The target is a bacterial DUF5615 family PIN-like protein.

Target sequence: MVRLLTDEHIPPGLNQGIVARLPGLDIIRVHDVGLRTADDETILEWAGANGYVVVTYDRNTFPGFAYTRMAAGQAMPGLLVVDDHLPLGQAIDELAIVAYCTDEGELENRVVFLPLRPSG

Starting minibinder sequence: MSEEELSEEEREERNQLPIFLIIYAKLKKFLKRVRKKKGEGDEEDEEDNELLEIFERFYKILKKYMDKYSGDPEFRKRIEEREKKA

Predicted complex (target, then binder):
């Protein structure tokens, strides 16, 4: 299973709900590693060095930093961008599916938008 | 909503198809394993049952996408390769 690092805007209830579905999941918060006030670039640098897939609500700026890292050949284990309009239970379900179904490295150099829904 | 926004959603969907294939193959394998356990009368725990309901829902959603793209020979080949590895 991939390892998850949630940013400061992800509510603690989301982490708790995912762990309830997947008790063996390695999921941590930026608070847990001293990155609570860090900018997006610093979070991605830490995640790359430690093999964590970042989870964020920030669809506006976070993906750009991730793509910049990929273009520079820098480590980018993955970025999961969650729609902040999703009810908490749905966000938990979406992240649980992704985490269970992906092995380490399978999200490398990928920016994935949740929910997993087709257009039209 | 503008046509530009709808086009962007279609681009995002197509960019995510490789991840959809990975998840679809794993869900199919998981559901196959769980059905085998139920047939043996093995009782796990309530967490397995809740996870099963969630996974069955997403499997149906992703199967609809797989069927939508099933006419593409390259896509079908990739599905078969992923199912083999999963």
């Amino acid at each position: 299973m991939v390892r998850l690092l949630t940013d400061e805007h992800i509510p603690p209830g989301l982490n708790q709900g995912i762990v309830a579905r997947l008790p063996g999941l390695d999921i941590i918060r930026v608070h847990d590693v001293g990155l609570r006030t860090a900018d997006d670039e610093t979070i991605l640098e830490w995640a790359g060095a430690n093999g964590y897939v970042v989870v964020t609500y920030d669809r506006n700026t976070f993906p750009g930093f991730a793509y910049t890292r990929m273009a520079a050949g820098q480590a980018m284990p993955g970025l999961l961008v969650v729609d902040d309009h999703l009810p908490l239970g749905q966000a938990i379900d979406e992240l649980a599916i992704v985490a269970y179904c992906t092995d380490e490295g399978e999200l490398e150099n990928r920016v994935v938008f949740l929910p997993l829904r087709p257009s039209g | 909503m503008s046509e530009e926004e709808l086009s962007e959603e279609e681009r995002e969907e197509r960019n995510q198809l490789p991840i959809f294939l990975i998840i679809y193959a794993k869900l199919k394998k998981f559901l196959k394993r769980v059905r085998k356990k139920k047939g043996e009368g093995d009782e796990e725990d309530e967490e397995d049952n809740e996870l099963l309901e969630i996974f069955e829902r997403f499997y149906k959603i992703l199967k609809k996408y797989m069927d939508k793209y099933s006419g593409d020979p390259e896509f079908r080949k990739r599905i078969e390769e992923r199912e083999k590895k999963a």

None of these binders has been made or tested, so all structures and binding effects are predictions.

## Mutant 1

Substituting I to L at position 23, E to D at position 47 and K to L at position 68 is expected to weaken the complex. In the starting binder, which remains the template, I23 on helix 1 rests against target V98, C101 and L116, while E47 and K68 on helix 2 make little or no contact. The mutant cannot be placed reliably on the target, so the cause is unresolved.

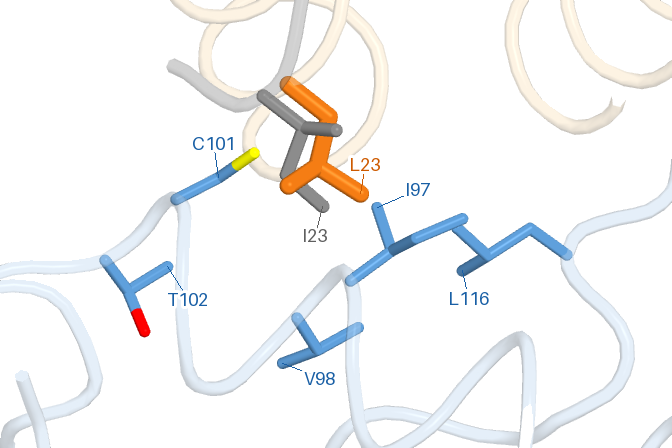
I to L at position 23, with the old side chain gray, the new one orange, and target residues, including V98, C101 and L116, blue. Here and below, any dashes link polar atoms that lie close in one sampled model; only those that persist from model to model count as bonds in the text.

## Mutant 2

With I to L at position 23 and I to F at position 61, predicted binding stays put. Binder L23 keeps target C101 and trades V98 and L116 for I97. On helix 2, the larger F61 reaches target L116, R117 and P118, where I61 only grazes L116. The effects may cancel, or both may be small. Neither substitution is kept.

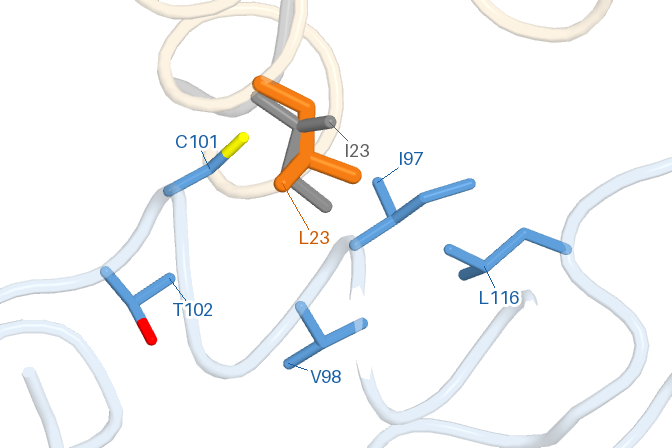
I to L at position 23, beside target I97, V98, C101 and L116.

## Mutant 3

If F to M at position 58 is introduced, the mutant is predicted to match the template, which is retained. This helix 2 side chain gives up target D93 and E94, keeps I97 and adds L116. Flexible methionine apparently offers a fair exchange for the ring.

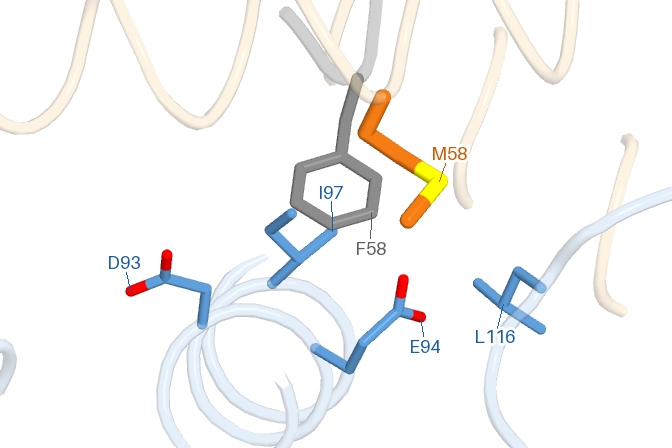
F to M at position 58, with target D93, E94, I97 and L116.

## Mutant 4

Taken together, Q to M at position 16, I to P at position 22 and K to W at position 26 are a large predicted loss for binding. No dependable bound arrangement emerges. Methionine cannot reproduce the side-chain hydrogen bonding of binder Q16, which engages the backbone of target F113, and tryptophan forfeits the salt bridge to target D103. Proline may also distort helix 1 beside target E106. Any of these could contribute, and all are discarded.

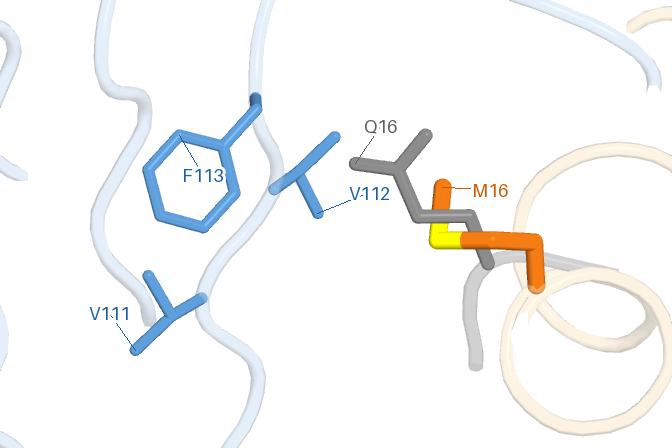
Q to M at position 16, near target V111, V112 and F113.

## Mutant 5

Within the binding region, Q to K at position 16 has a neutral influence on predicted binding. Lysine loses target V112 and F113 and only brushes R110, but the backbone at binder N15 and L17 now hydrogen-bonds to that arginine. This rearrangement may compensate. The template keeps Q16.

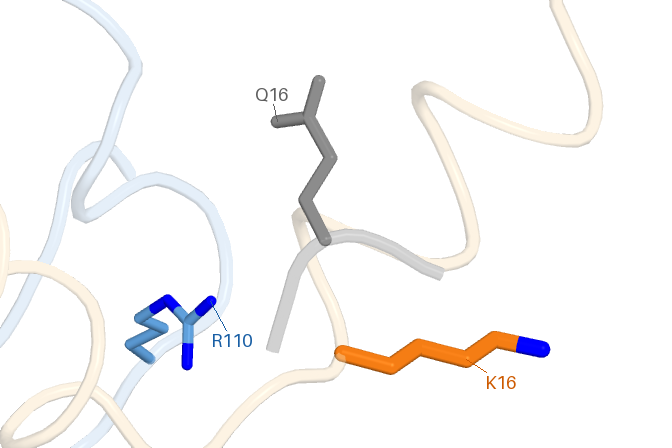
Q to K at position 16, near target R110, with the old binder overlaid on the new pose.

## Mutant 6

The substitution F to L at position 58 is expected to weaken the complex and is dropped. Binder F58 lies against target D93, E94 and I97, whereas the mutant's placement is uncertain. Since methionine is tolerated, losing the ring is an insufficient explanation; branched leucine may fit this partly acidic surface less easily.

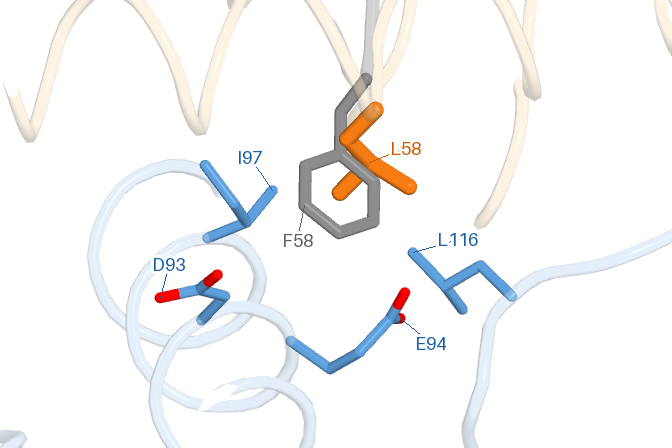
F to L at position 58, with target D93, E94, I97 and L116.

## Mutant 7

With L to F at position 51, computed binding holds steady. On helix 2, leucine just reaches target R21, while phenylalanine lies against both R21 and L22. Binder Q16 meanwhile loses target V112. The added bulk brings no evident net benefit and is not retained.

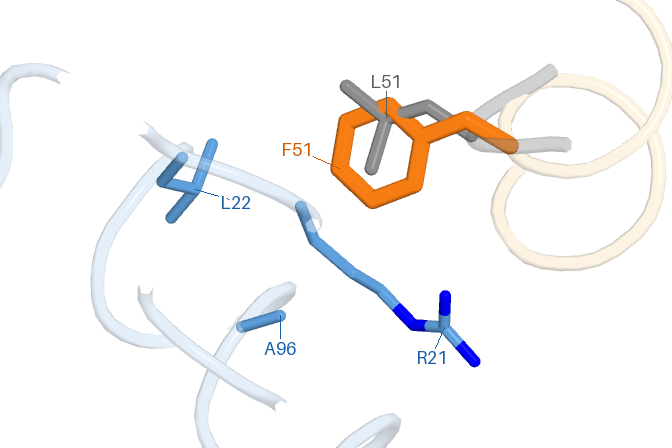
L to F at position 51, beside target R21, L22 and A96.

## Mutant 8

If F to Y at position 30, F to L at position 55 and Y to L at position 65 are combined, predicted binding matches that of the template. Each keeps its target partners: Y100 for position 30, I97 and Y100 for position 55, and P118 for position 65. Leucine seems to supply enough nonpolar surface at both helix 2 sites. The template is unchanged.

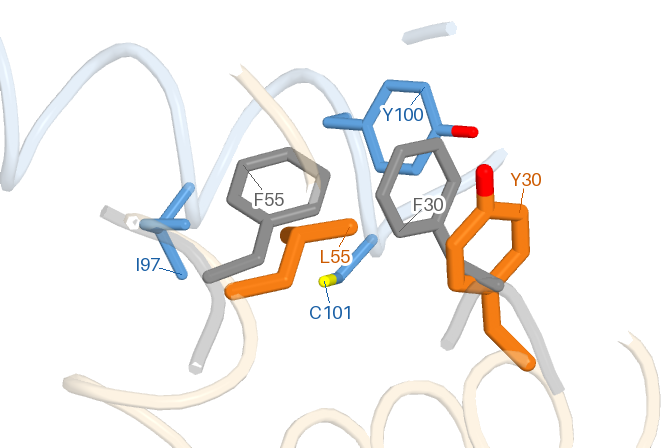
F to L at position 55 and F to Y at position 30, with target I97, Y100 and C101.

## Mutant 9

On its own, F to Y at position 30 makes no appreciable difference to predicted binding. Either ring extends from helix 1 to meet target Y100, suggesting that the hydroxyl adds little. The template keeps F30.

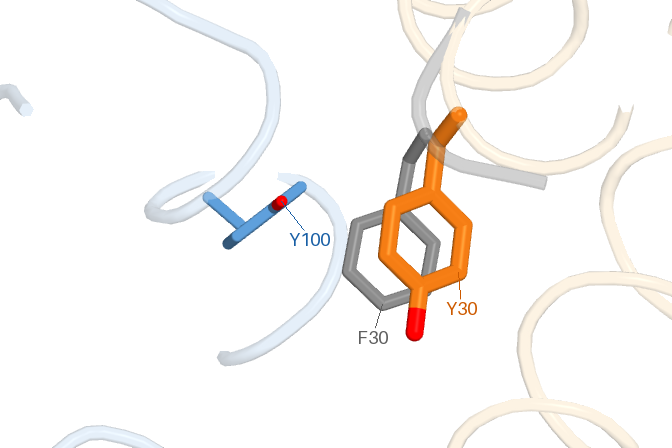
F to Y at position 30, beside target Y100.

## Mutant 10

In helix 2, E to L at position 47 has a neutral influence on modelled binding and is set aside. Neither side chain makes lasting contact with the target, which probably explains why removing the charge matters so little.

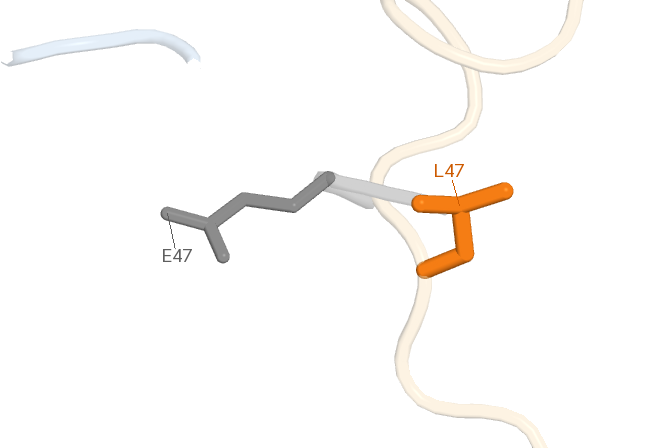
E to L at position 47, with the old binder overlaid on the new pose and no target residue close enough to show.

## Mutant 11

Substituting E to Y at position 12, I to V at position 54 and R to Q at position 57 is expected to leave the complex about as stable. Binder Y12 gains a hydrogen bond to the backbone of target P115 and contact with P118. However, the smaller V54 loses target R21 and I97, and Q57 loses the salt bridge to target D93. Gains on helix 1 may offset losses on helix 2. None is carried forward.

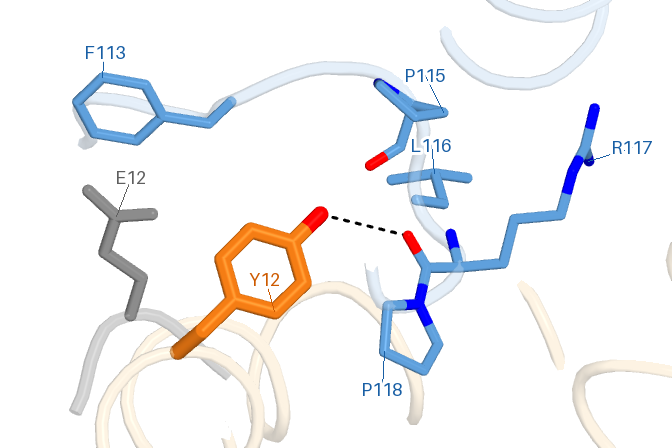
E to Y at position 12, near target F113, P115 and P118.

## Mutant 12

With N to S at position 15 and P to L at position 18, predicted binding goes up. The old residues hardly engage the target, but both new ones contact target R110, serine through a hydrogen bond. Arginine suits such a pair, having a polar tip and a nonpolar stem. Removing proline may also steady helix 1, although the contributions cannot be separated. This mutant becomes the template.

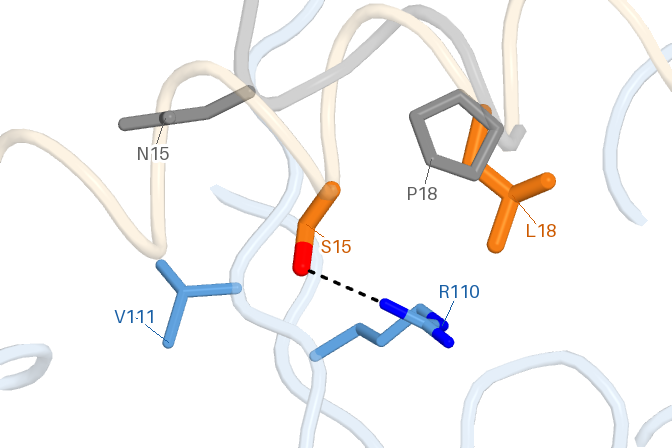
N to S at position 15 and P to L at position 18, with target R110 and V111.

## Mutant 13

If L to M at position 27 is added, the mutant is predicted to outperform the template, and so replaces it. On helix 1, leucine touches target I97 and C101, while methionine keeps only I97. Binder F55 now meets target C101, and binder L51 reaches target L22. The benefit may therefore come from letting neighbors settle against the target.

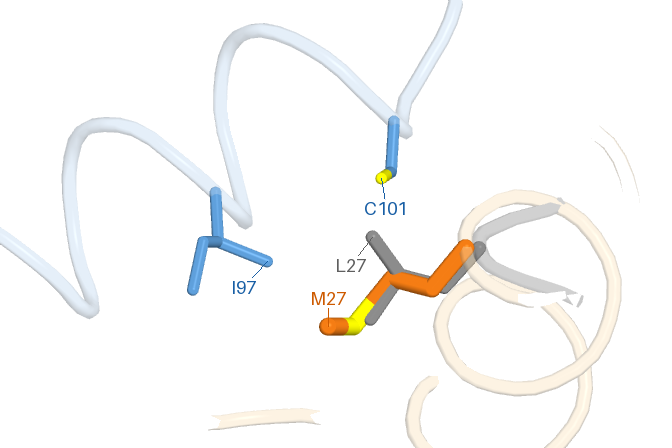
L to M at position 27, beside target I97 and C101.

## Mutant 14

The substitution F to E at position 30 is a predicted loss for binding and is not kept. Glutamate still touches target Y100, but a carboxylate is probably a poorer partner for that ring than phenylalanine or tyrosine. Binder K26 also loses its hydrogen bond to the backbone of target C101.

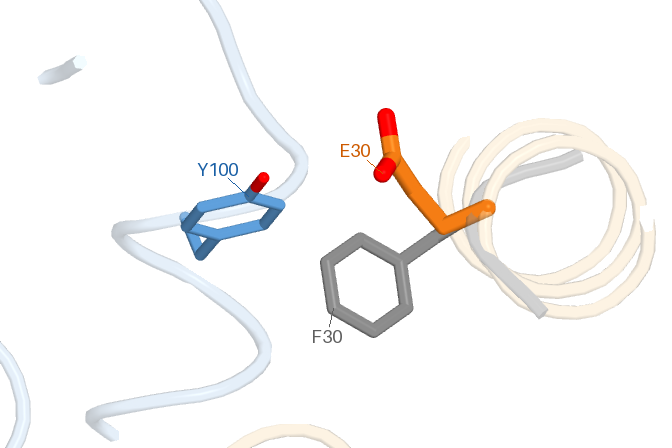
F to E at position 30, beside target Y100.

## Mutant 15

Within the binding region, I to L at position 19 with F to G at position 55 strongly disfavors predicted binding. Binder L19 remains well surrounded, keeping target L107 and V112 and exchanging R110 for V98 and L116. Glycine gives up nearly all the contact that binder F55 makes with target I97, Y100 and C101, and may loosen helix 2. It is the likelier cause, though untested alone. Both are discarded.

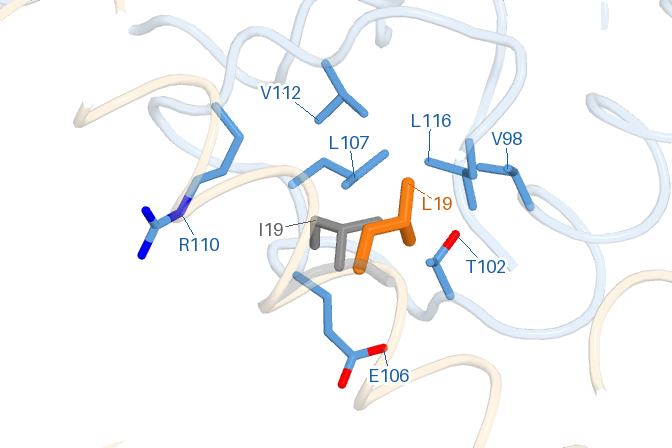
I to L at position 19, among target V98, L107, R110, V112 and L116.

## Mutant 16

The substitution F to K at position 58 is expected to strengthen the complex and joins the template. Lysine loses target L116 but still lies along E94 and I97, and its amino group forms a salt bridge with E94. This charge pairing plausibly supplies what methionine and leucine, tried on the starting template, cannot.

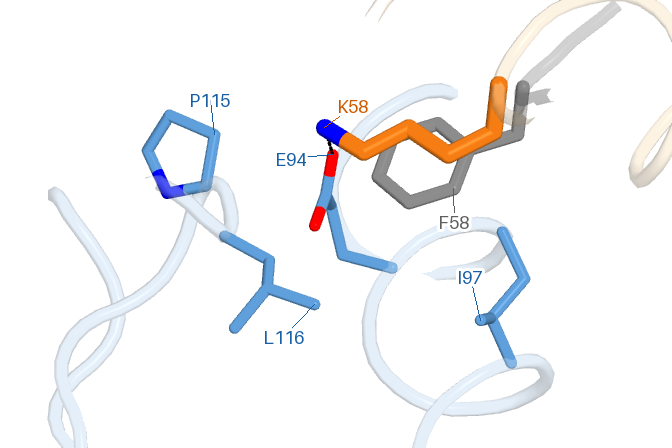
F to K at position 58, with target E94, I97 and L116.

## Mutant 17

With E to L at position 13, L to Y at position 18 and F to L at position 30, predicted binding falls sharply. Along helix 1, position 13 stays marginal near target P118, and position 18 still meets target R110. Binder L30, however, scarcely reaches target Y100, which also loses its contacts with binder R33 and L51. Disruption there is a plausible cause, but the other substitutions may share responsibility. The template stands.

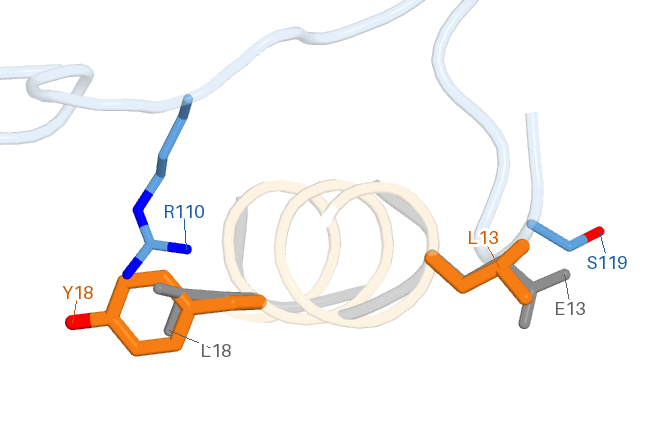
L to Y at position 18 and E to L at position 13, with target R110 and S119.

## Mutant 18

If L to I at position 17, K to R at position 26 and I to L at position 54 are combined, the mutant is predicted to bind better than the template. Binder I17 keeps target P118 but loses a backbone hydrogen bond. Binder R26 preserves the hydrogen bond to target C101 and salt bridges to D103 and E106, while binder L54 retains target R21, D93 and I97. Binder F75 on helix 3 newly touches target P118, but the contacts do not clearly explain the gain. All three substitutions are carried forward.

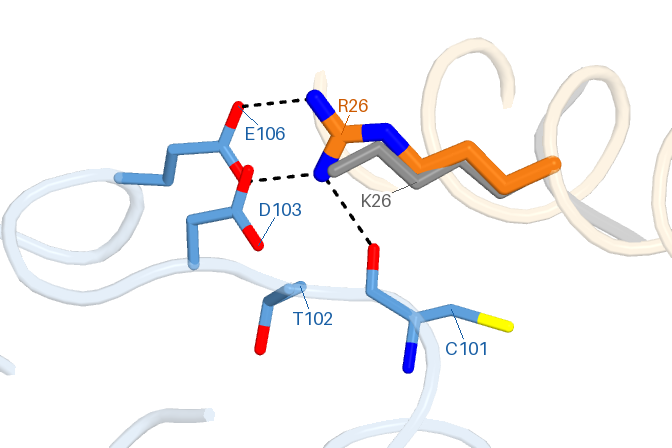
K to R at position 26, with target C101, D103 and E106.

## Mutant 19

The substitution Y to L at position 65 is neither a gain nor a loss for predicted binding. Both side chains rest against target R117 and P118, so the ring and hydroxyl appear dispensable, as mutant 8 suggests. The template keeps Y65.

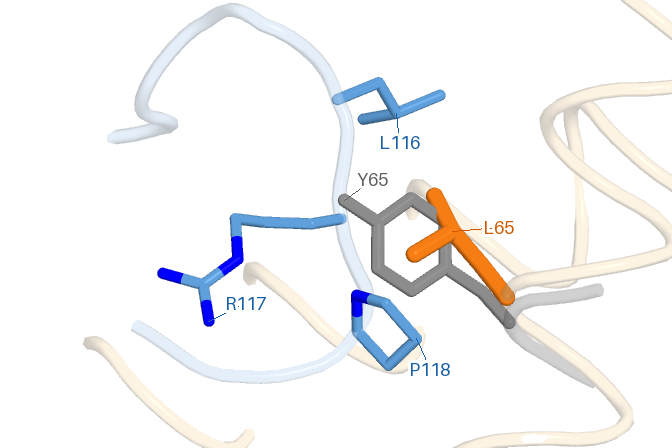
Y to L at position 65, beside target L116, R117 and P118.

## The resulting design

The best design is mutant 18, predicted to bind far better than the starting binder. It carries the new residues S15, I17, L18, R26, M27, L54 and K58.

Final sequence: MSEEELSEEEREERSQILIFLIIYARMKKFLKRVRKKKGEGDEEDEEDNELLELFERKYKILKKYMDKYSGDPEFRKRIEEREKKA

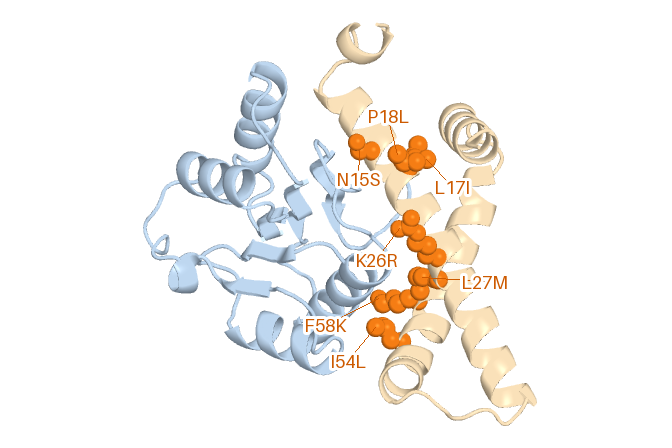
The final complex, with the target pale blue, the binder pale orange and side chains that differ from the start as orange spheres.

The predictions favor a nonpolar center, with binder I19, I23, M27, L54 and F55 covering the target surface around I97, V98, C101 and L107. Methionine is preferred to leucine at position 27, and position 55 accepts phenylalanine or leucine. Position 30 does best with an aromatic ring against target Y100. Binder I17, F20 and Y65 gather around target P118, with leucine serving equally at position 65.

Around this center, the predictions favor complementary polar groups: lysine at position 58 for target E94, a positive side chain at position 26 for target D103 and E106, and serine at position 15, paired with leucine at position 18, for target R110. Binder Q16 hydrogen-bonds to the target backbone, although lysine is tolerated there in the starting design. Extra bulk at position 51 offers no clear benefit. The predictions argue against glutamate at position 30 and leucine at position 58. Less certainly, because the evidence comes from combined substitutions, they also argue against leucine at position 30, proline at position 22 and glycine at position 55.